Researcher: The target is a 4-oxalocrotonate tautomerase domain-containing protein from Candidatus Berkelbacteria: MKVFVWIYGMPVLPEKEAYEVLGVLNTSIKNSVARHFVDITADNVKTYIDQHTWSSTQGRIIDVIIDGLPSADEGTEDAVKENVSACIKVIAGKWLPELKKTRVTIRTHEVPA

The starting nanobody is: QVQLQESGGGLVQAGGSLRLSCAASGRTLSILSMGWFRQAPGKEREFVTAIRIVSGSANYADSVKGRFTISRDNAKNTAYLQMNSLKPEDTAVYYCAGSNFVPRGGTLDVDYWGQGTQVTVSS

Co-folded model of the target and the binder:
């Protein structure tokens, strides 16, 4: 089973710091997603982080799309969203001084019959 | 890869106050919450409090609500536990705890433990 995590709106980080920061972020997001699902390991999670130099006068919005999770109760989905949002803010927050919000959208697949 | 170091323990009379500190060092980038557990002689380690690093929201065990306050200083990677109105039953070794996850279910799923600091409350 593969789960995909797409992260949009991240700033371009300095090259040397980018490898450590994005590496820690990647690992932490994979673990946050996998933690609540018995059949998903961090290796089943693919994380893609889009970096760009855009700036907005209205502040920065980070969009996260998590695709391929099994259906789960609302409490579990909320925990995944909170952990993923917290990872971004804690790990990359130094480079997000104008962060307006982080939006996390979870797309589940249907439970097999 | 993460070290947690407690300080501030000691002997205090009932009704007194102590402030514990826990400094995190090493690979701290992924710590999302910090908290405190305690263990009295002959008892199991029990949850005391936890704080979310980002929001600063905190959870407390019923036995310490209104008397203990957790706070954090994110720039120093340090959590603080202000303990007021101490009672003899608060006597325990207090362990700092760190987690790669936010608290859930009124407790903390601990990834990193400190060495512990003794708090003794005399009557």
């Amino acid at each position: 089973m593969k789960v995909f995590v797409w992260i949009y709106g991240m700033p371009v980080l300095p090259e040397k710091e980018a490898y450590e920061v994005l590496g820690v972020l990647n690992t932490s997001i994979k673990n946050s997603v996998a933690r609540h699902f018995v059949d998903i390991t961090a290796d089943n999670v693919k994380t893609y982080i889009d970096q760009h130099t855009w700036s907005s006068t209205q502040g920065r919005i980070i969009d996260v799309i998590i695709d391929g999770l099994p259906s789960a109760d609302e409490g579990t989905e909320d925990a995944v969203k909170e952990n993923v949002s917290a990872c971004i803010k804690v790990i990359a927050g130094k480079w997000l001084p104008e962060l307006k919000k982080t939006r996390v959208t979870i797309r589940t697949h249907e439970v097999p019959a | 890869q993460v070290q947690l170091q407690e300080s501030g323990g000691g002997l205090v009379q009932a009704g007194g106050s102590l402030r514990l500190s826990c400094a995190a060092s090493g690979r701290t980038l992924s710590i999302l919450s910090m908290g405190w557990f305690r263990q009295a002689p002959g008892k199991e380690r029990e949850f005391v409090t936890a704080i979310r690093i980002v929001s600063g929201s905190a959870n407390y065990a019923d036995s310490v609500k209104g008397r203990f306050t957790i706070s954090r200083d994110n720039a120093k990677n340090t959590a603080y536990l202000q303990m007021n109105s101490l009672k003899p039953e608060d006597t325990a070794v207090y362990y700092c705890a760190g987690s790669n996850f936010v608290p859930r279910g009124g407790t903390l799923d601990v990834d990193y433990w400190g060495q512990g600091t003794q708090v003794t409350v005399s009557s």

How does it sit?

Modeller: Every structure and binding outcome here is computed, not measured. Numbering runs sequentially along each chain.

The nanobody lies against the target's helices. In CDR1, Leu29 meets target Val24, while Leu32 covers Ala86, Cys87 and Val90. In CDR2, Arg52 forms a salt bridge with target Glu82, and Val54 rests against Ala86 and Lys89. In CDR3, Phe101 contacts target Arg35 and Asn83; Val102 lies against Glu82 and Asn83, with a backbone hydrogen bond to the latter; Arg104 touches Ala79 and hydrogen-bonds to His36; and Asp109 pairs with Arg35.

Researcher: Is binding impaired by changing the nanobody's Asn100 to Asp, Phe101 to Met and Thr107 to Arg?

Modeller: Not at all; predicted binding is greatly enhanced, making this the incumbent, the design we build on. Met101 keeps target Arg35 and Asn83 and adds His36. Asp100 still grazes Asn83 and now Arg35, though Asp109 stops nestling against that arginine. Position 107 stays unengaged. Methionine's flexibility and extra negative charge near Arg35 may help, but neither is isolated.

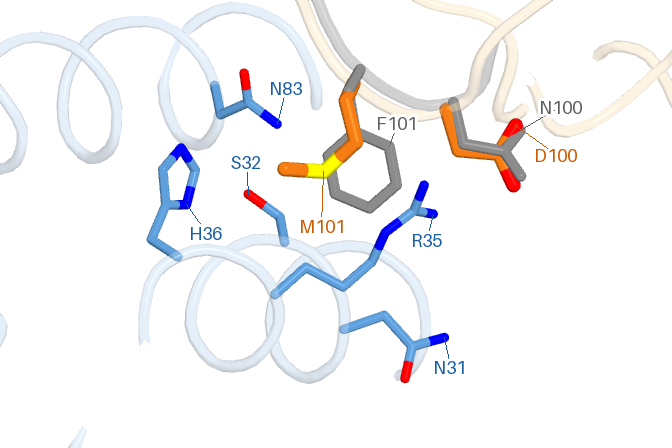
Phe101 to Met and Asn100 to Asp near target Arg35, His36 and Asn83, with old side chains gray, new ones orange and target residues blue. In every panel, a dashed line is a polar contact in that particular model; the text goes by what most predictions agree on, which may be fewer bonds.

Researcher: For Met101 to Glu, which way does binding move?

Modeller: Sharply downward, in the prediction. Methionine lay against target Arg35, His36 and Asn83; with glutamate, no reliable complex emerges. Partly burying a charge may cost more than nearby Arg35 repays.

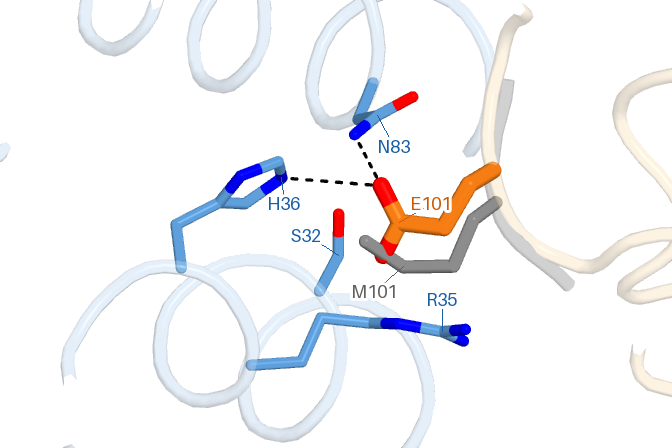
Met101 to Glu near target Arg35, His36 and Asn83.

Researcher: What are Met101 to Ile and Gly106 to Arg likely to do?

Modeller: Likely diminish binding. Ile101 retains target Arg35 and Asn83 but not His36, and position 106 has no lasting contact either way. Branched isoleucine may fit less comfortably than methionine, though this round cannot separate the changes.

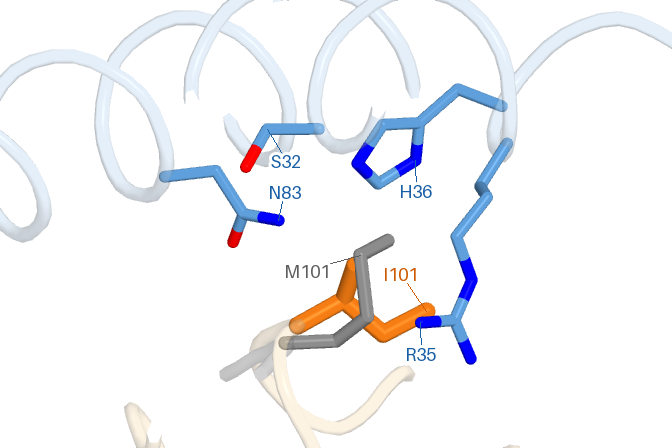
Met101 to Ile near target Arg35, His36 and Asn83.

Researcher: With Leu29 to Tyr, Leu32 to Glu and Asp100 to Tyr, would the nanobody lose grip?

Modeller: Yes, its modelled grip loosens greatly, and its placement becomes uncertain. The leucines covered target Val24, Ala86, Cys87 and Val90, while Asp100 was peripheral. A charge facing that nonpolar surface is one plausible cause.

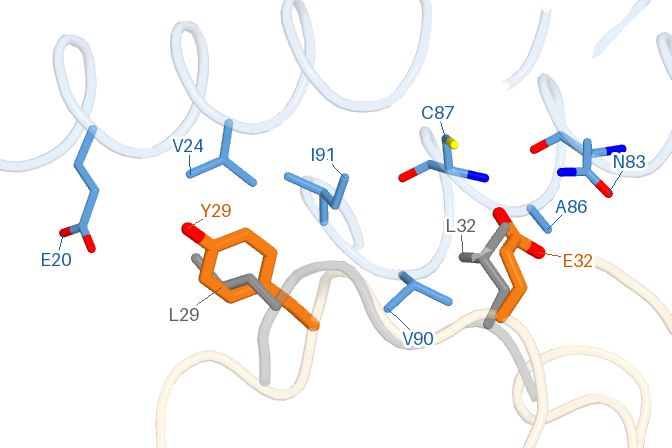
Leu29 to Tyr and Leu32 to Glu, overlaid on the earlier pose, near target Val24, Ala86, Cys87 and Val90.

Researcher: Would you keep or drop Met101 to Asp, Val102 to Ile and Arg104 to Ser?

Modeller: Drop them; predicted binding suffers badly, with no dependable arrangement. In the incumbent, Met101 and Val102 both meet target Asn83, while Arg104 touches Ala79 and hydrogen-bonds to Thr76. Shortening two side chains and enlarging another may unseat the loop.

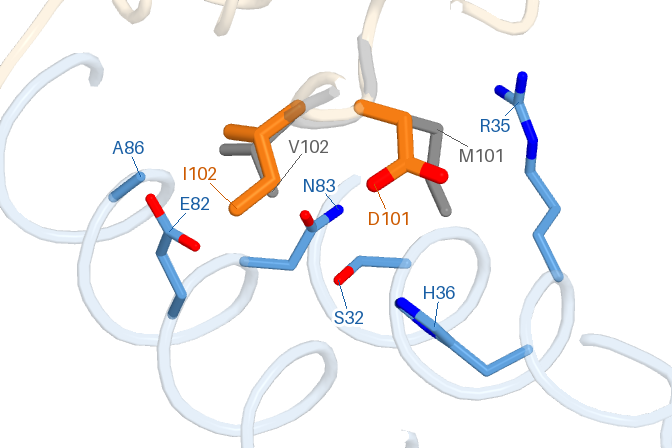
Met101 to Asp and Val102 to Ile, overlaid on the earlier pose, near target Arg35, Glu82 and Asn83.

Researcher: Does Ser33 to Ala weaken or strengthen binding?

Modeller: Neither; computed binding is about steady, and the incumbent stays. Neither side chain engages the target consistently.

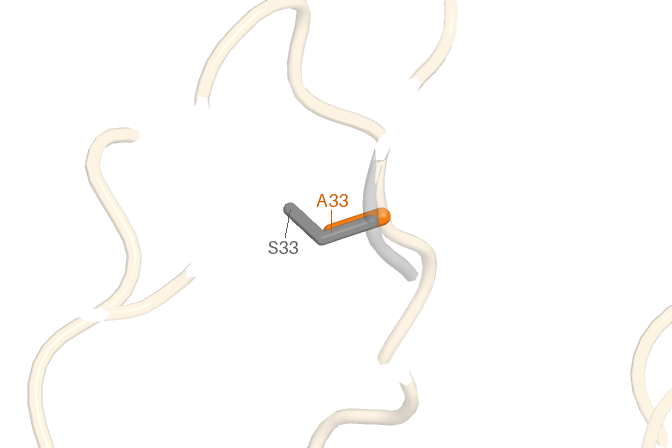
Ser33 to Ala, with no target residue close enough to draw.

Researcher: Is binding impaired by Ser30 to Asp, Leu32 to Gln and Asp100 to Thr?

Modeller: Yes, severely in the prediction, which cannot place the nanobody reliably. Ser30 only brushed target Ser28 and Ile91, and Asp100 was similarly marginal. That casts suspicion on polar glutamine replacing leucine against target Ala86, Cys87 and Val90.

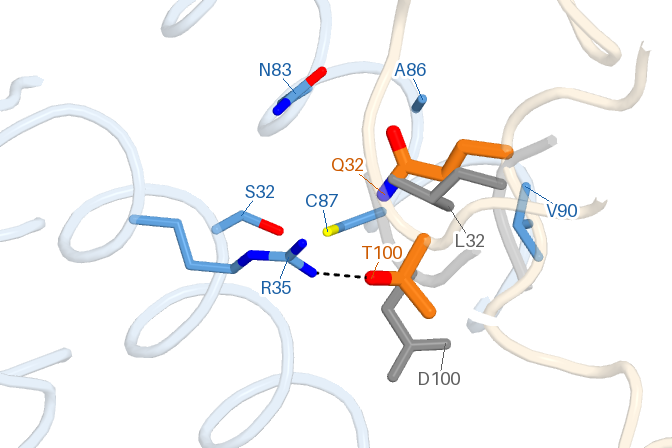
Leu32 to Gln and Asp100 to Thr near target Arg35, Asn83, Cys87 and Val90.

Researcher: Which direction does binding take with Leu32 to Trp and Met101 to Gln?

Modeller: Predicted binding falls steeply, leaving no trustworthy contacts. Tryptophan may crowd leucine's place by target Ala86 and Cys87, while glutamine may be too polar to replace methionine against Arg35.

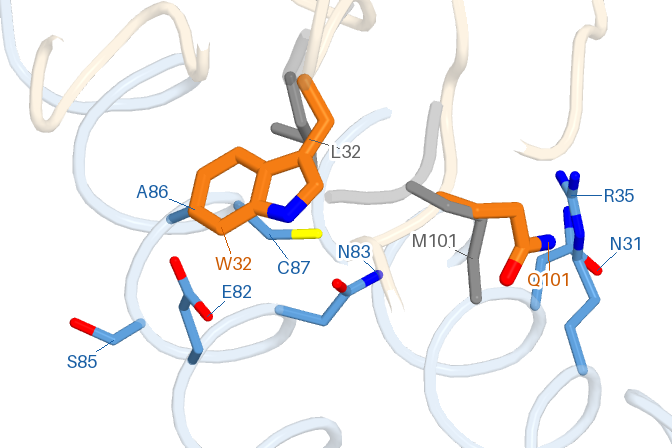
Leu32 to Trp and Met101 to Gln, overlaid on the earlier pose, near target Arg35, Asn83, Ala86 and Cys87.

Researcher: What should I expect from Arg52 to Asn and Ile53 to Ala?

Modeller: Expect much weaker binding, with no settled fit. Arg52 paired with target Glu82, and Ile53 leaned on Val90. Asparagine lacks the charge and alanine the reach, so either loss could matter.

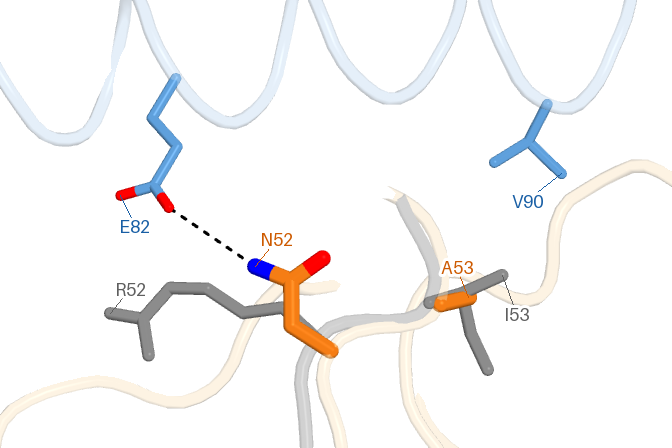
Arg52 to Asn and Ile53 to Ala near target Glu82 and Val90.

Researcher: Would Arg52 to Lys with Gly106 to Arg loosen the grip?

Modeller: No, the predicted grip tightens, and both join the incumbent. Lys52 preserves the salt bridge to target Glu82 and also lies snugly against it, although Arg104 loses its hydrogen bond to Thr76. Position 106 still lacks a stable partner, so lysine's fit is the likelier explanation, though unproven.

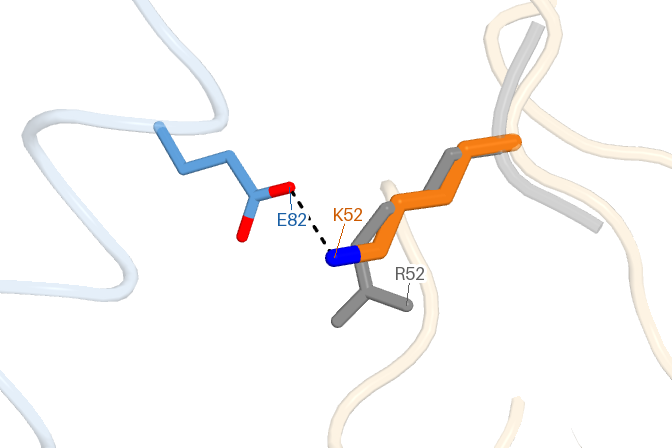
Arg52 to Lys beside target Glu82.

Researcher: On this incumbent, would you keep Ser33 to Ala?

Modeller: Either way; modelled binding hardly shifts. Again neither residue holds a target contact, and serine stays.

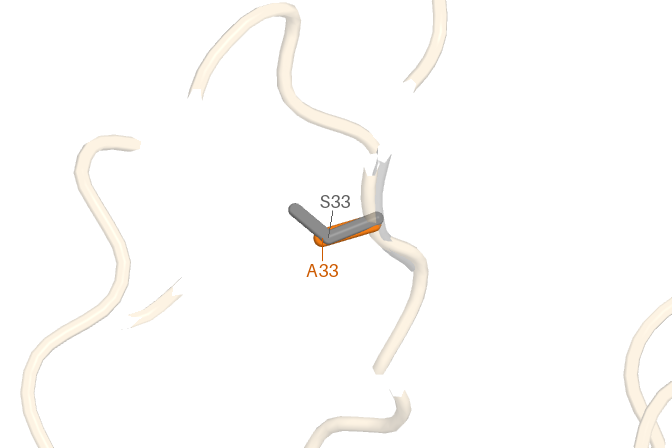
Ser33 to Ala, with no target residue within drawing range.

Researcher: Do Leu32 to Val and Lys52 to Leu weaken or strengthen binding?

Modeller: They greatly weaken predicted binding, and no convincing complex forms. Leucine cannot replace lysine's salt bridge to target Glu82, and valine may fall short of Ala86, Cys87 and Val90.

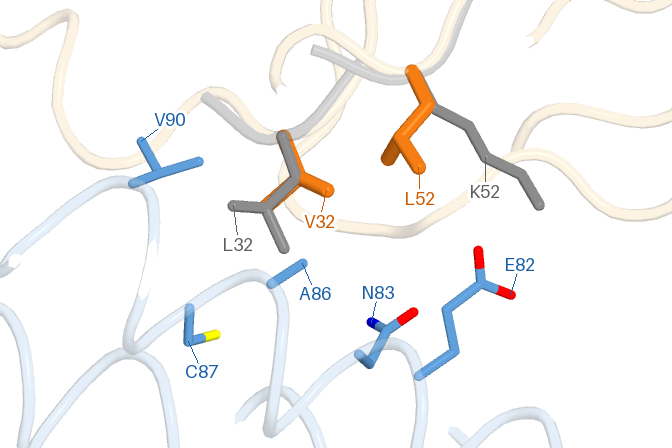
Leu32 to Val and Lys52 to Leu, overlaid on the earlier pose, near target Glu82, Ala86, Cys87 and Val90.

Researcher: Is binding impaired by Lys52 to Arg and Met101 to Tyr?

Modeller: Yes, it is predicted to be heavily impaired, with the placement unresolved. Arginine paired with target Glu82 earlier, so I suspect the rigid ring replacing methionine against Arg35 and Asn83, though losing lysine may contribute.

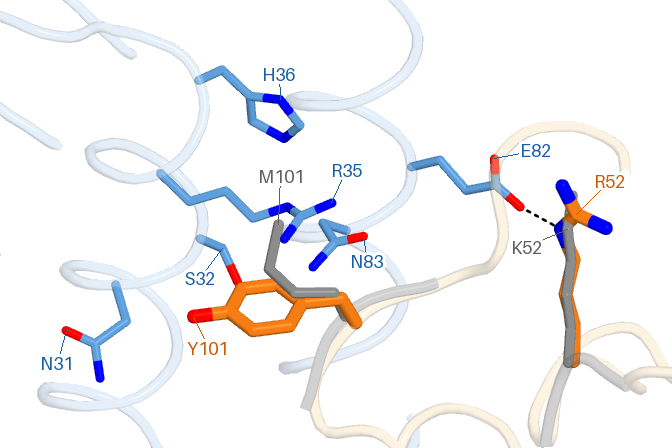
Met101 to Tyr and Lys52 to Arg near target Arg35, Glu82 and Asn83.

Researcher: For Leu29 to Ile, which way does binding go?

Modeller: No real movement is predicted, so leucine stays. Both isomers contact target Val24 and Ile91, suggesting this hydrophobic patch accepts either shape.

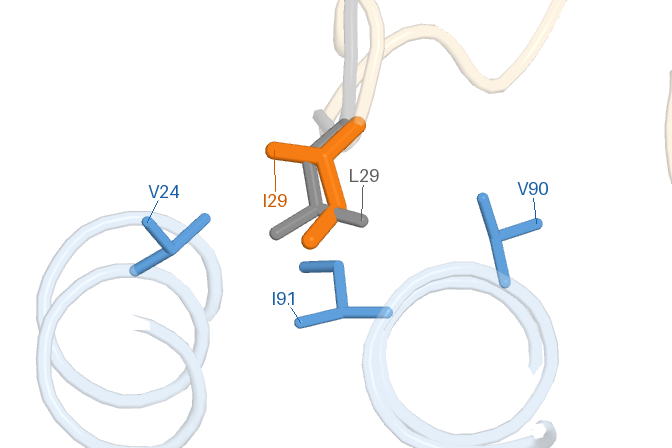
Leu29 to Ile near target Val24, Val90 and Ile91.

Researcher: What's Arg27 to Val likely to do?

Modeller: Likely nothing. Neither residue has a persistent partner on the target, and the incumbent stands.

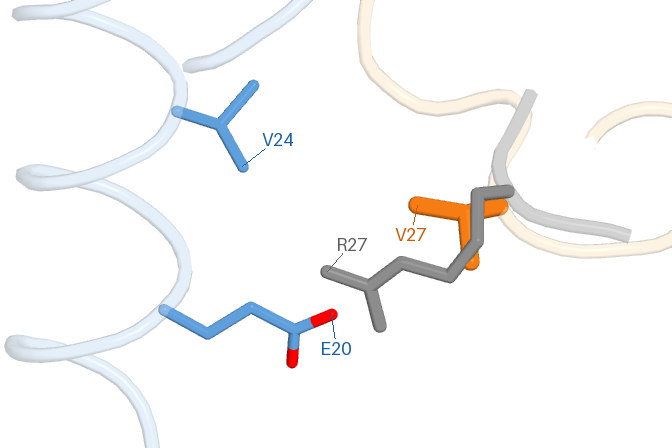
Arg27 to Val near target Glu20 and Val24.

Researcher: Would Lys52 to Arg with Met101 to Phe cost any grip?

Modeller: Yes, the computed grip loosens greatly. Contacts with target Glu82, Arg35 and Asn83 give way to an uncertain arrangement. Both restored residues made contacts in the starting design, so the size of this loss is unexplained; the surrounding sequence may matter.

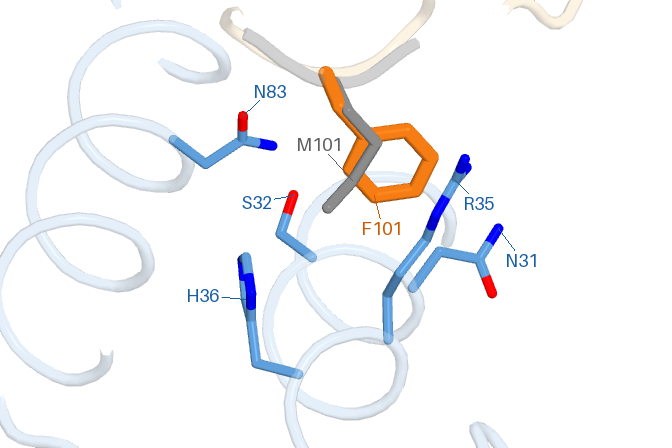
Met101 to Phe near target Arg35, His36 and Asn83.

Researcher: Would you keep or drop Ser55 to Asn?

Modeller: Keep it; predicted binding improves, making this the incumbent. Neither residue steadily touches the target. Elsewhere, Leu29 gains target Val21 and Val54 gains Val90, while Lys52 sits less closely against Glu82 but retains its salt bridge. The benefit may be indirect, through a small shift in seating.

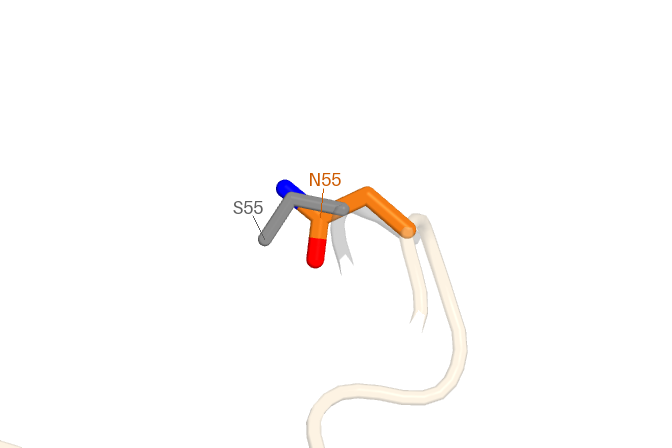
Ser55 to Asn, with no target residue near enough to show.

Researcher: Do Leu29 to Phe and Asp111 to Thr weaken or strengthen binding?

Modeller: They weaken it greatly in the prediction. Phe29 keeps target Val24 but loses Val21 and Ile91, and Thr111 merely skims Arg35, where aspartate made a salt bridge. Asp100 now pairs with Arg35 and Met101 regains target His36, but these gains apparently cannot compensate.

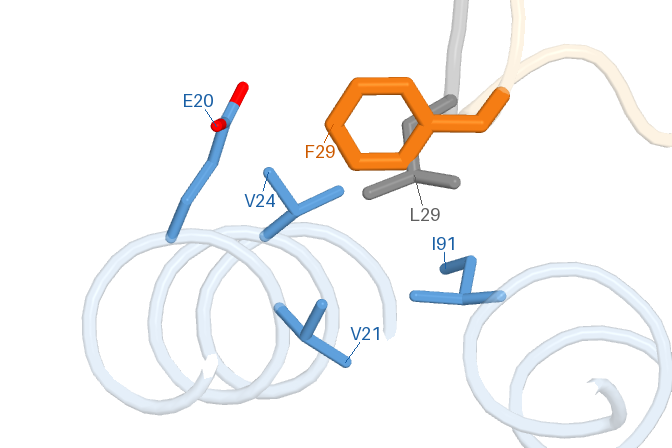
Leu29 to Phe near target Val21, Val24 and Ile91.

Researcher: Which design comes out best overall?

Modeller: The one carrying Lys52, Asn55, Asp100, Met101, Arg106 and Arg107. It has a confidently modelled interface and far better predicted binding than the start: QVQLQESGGGLVQAGGSLRLSCAASGRTLSILSMGWFRQAPGKEREFVTAIKIVNGSANYADSVKGRFTISRDNAKNTAYLQMNSLKPEDTAVYYCAGSDMVPRGRRLDVDYWGQGTQVTVSS

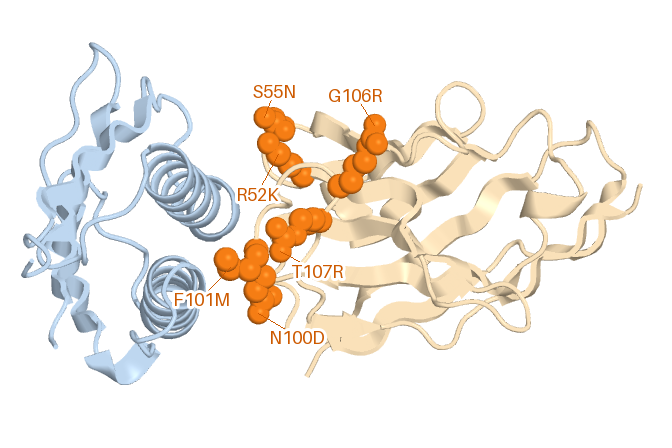
The whole final complex, with the target pale blue, the nanobody pale orange and side chains that differ from the start as orange spheres.

Researcher: What does this target want from a binder?

Modeller: The predictions favor aliphatic side chains on its nonpolar surface: leucine or isoleucine at 29 against target Val24 and Ile91, Leu32 against Ala86, Cys87 and Val90, and Ile53 and Val54 around Val90. They also favor complementary charges, with Lys52 meeting target Glu82, and Asp109 and Asp111 meeting Arg35. Flexible Met101 suits target Arg35 and Asn83, supported by Val102's backbone hydrogen bond and Arg104 against Ala79. Asn55 seems to help indirectly.

They argue against acidic or aromatic residues at binder position 101, polar or differently sized replacements for Leu32, rings at 29 and losing the positive charge at 52. Of those warnings, only glutamate at 101 rests on a single change; the rest are inferred from combinations.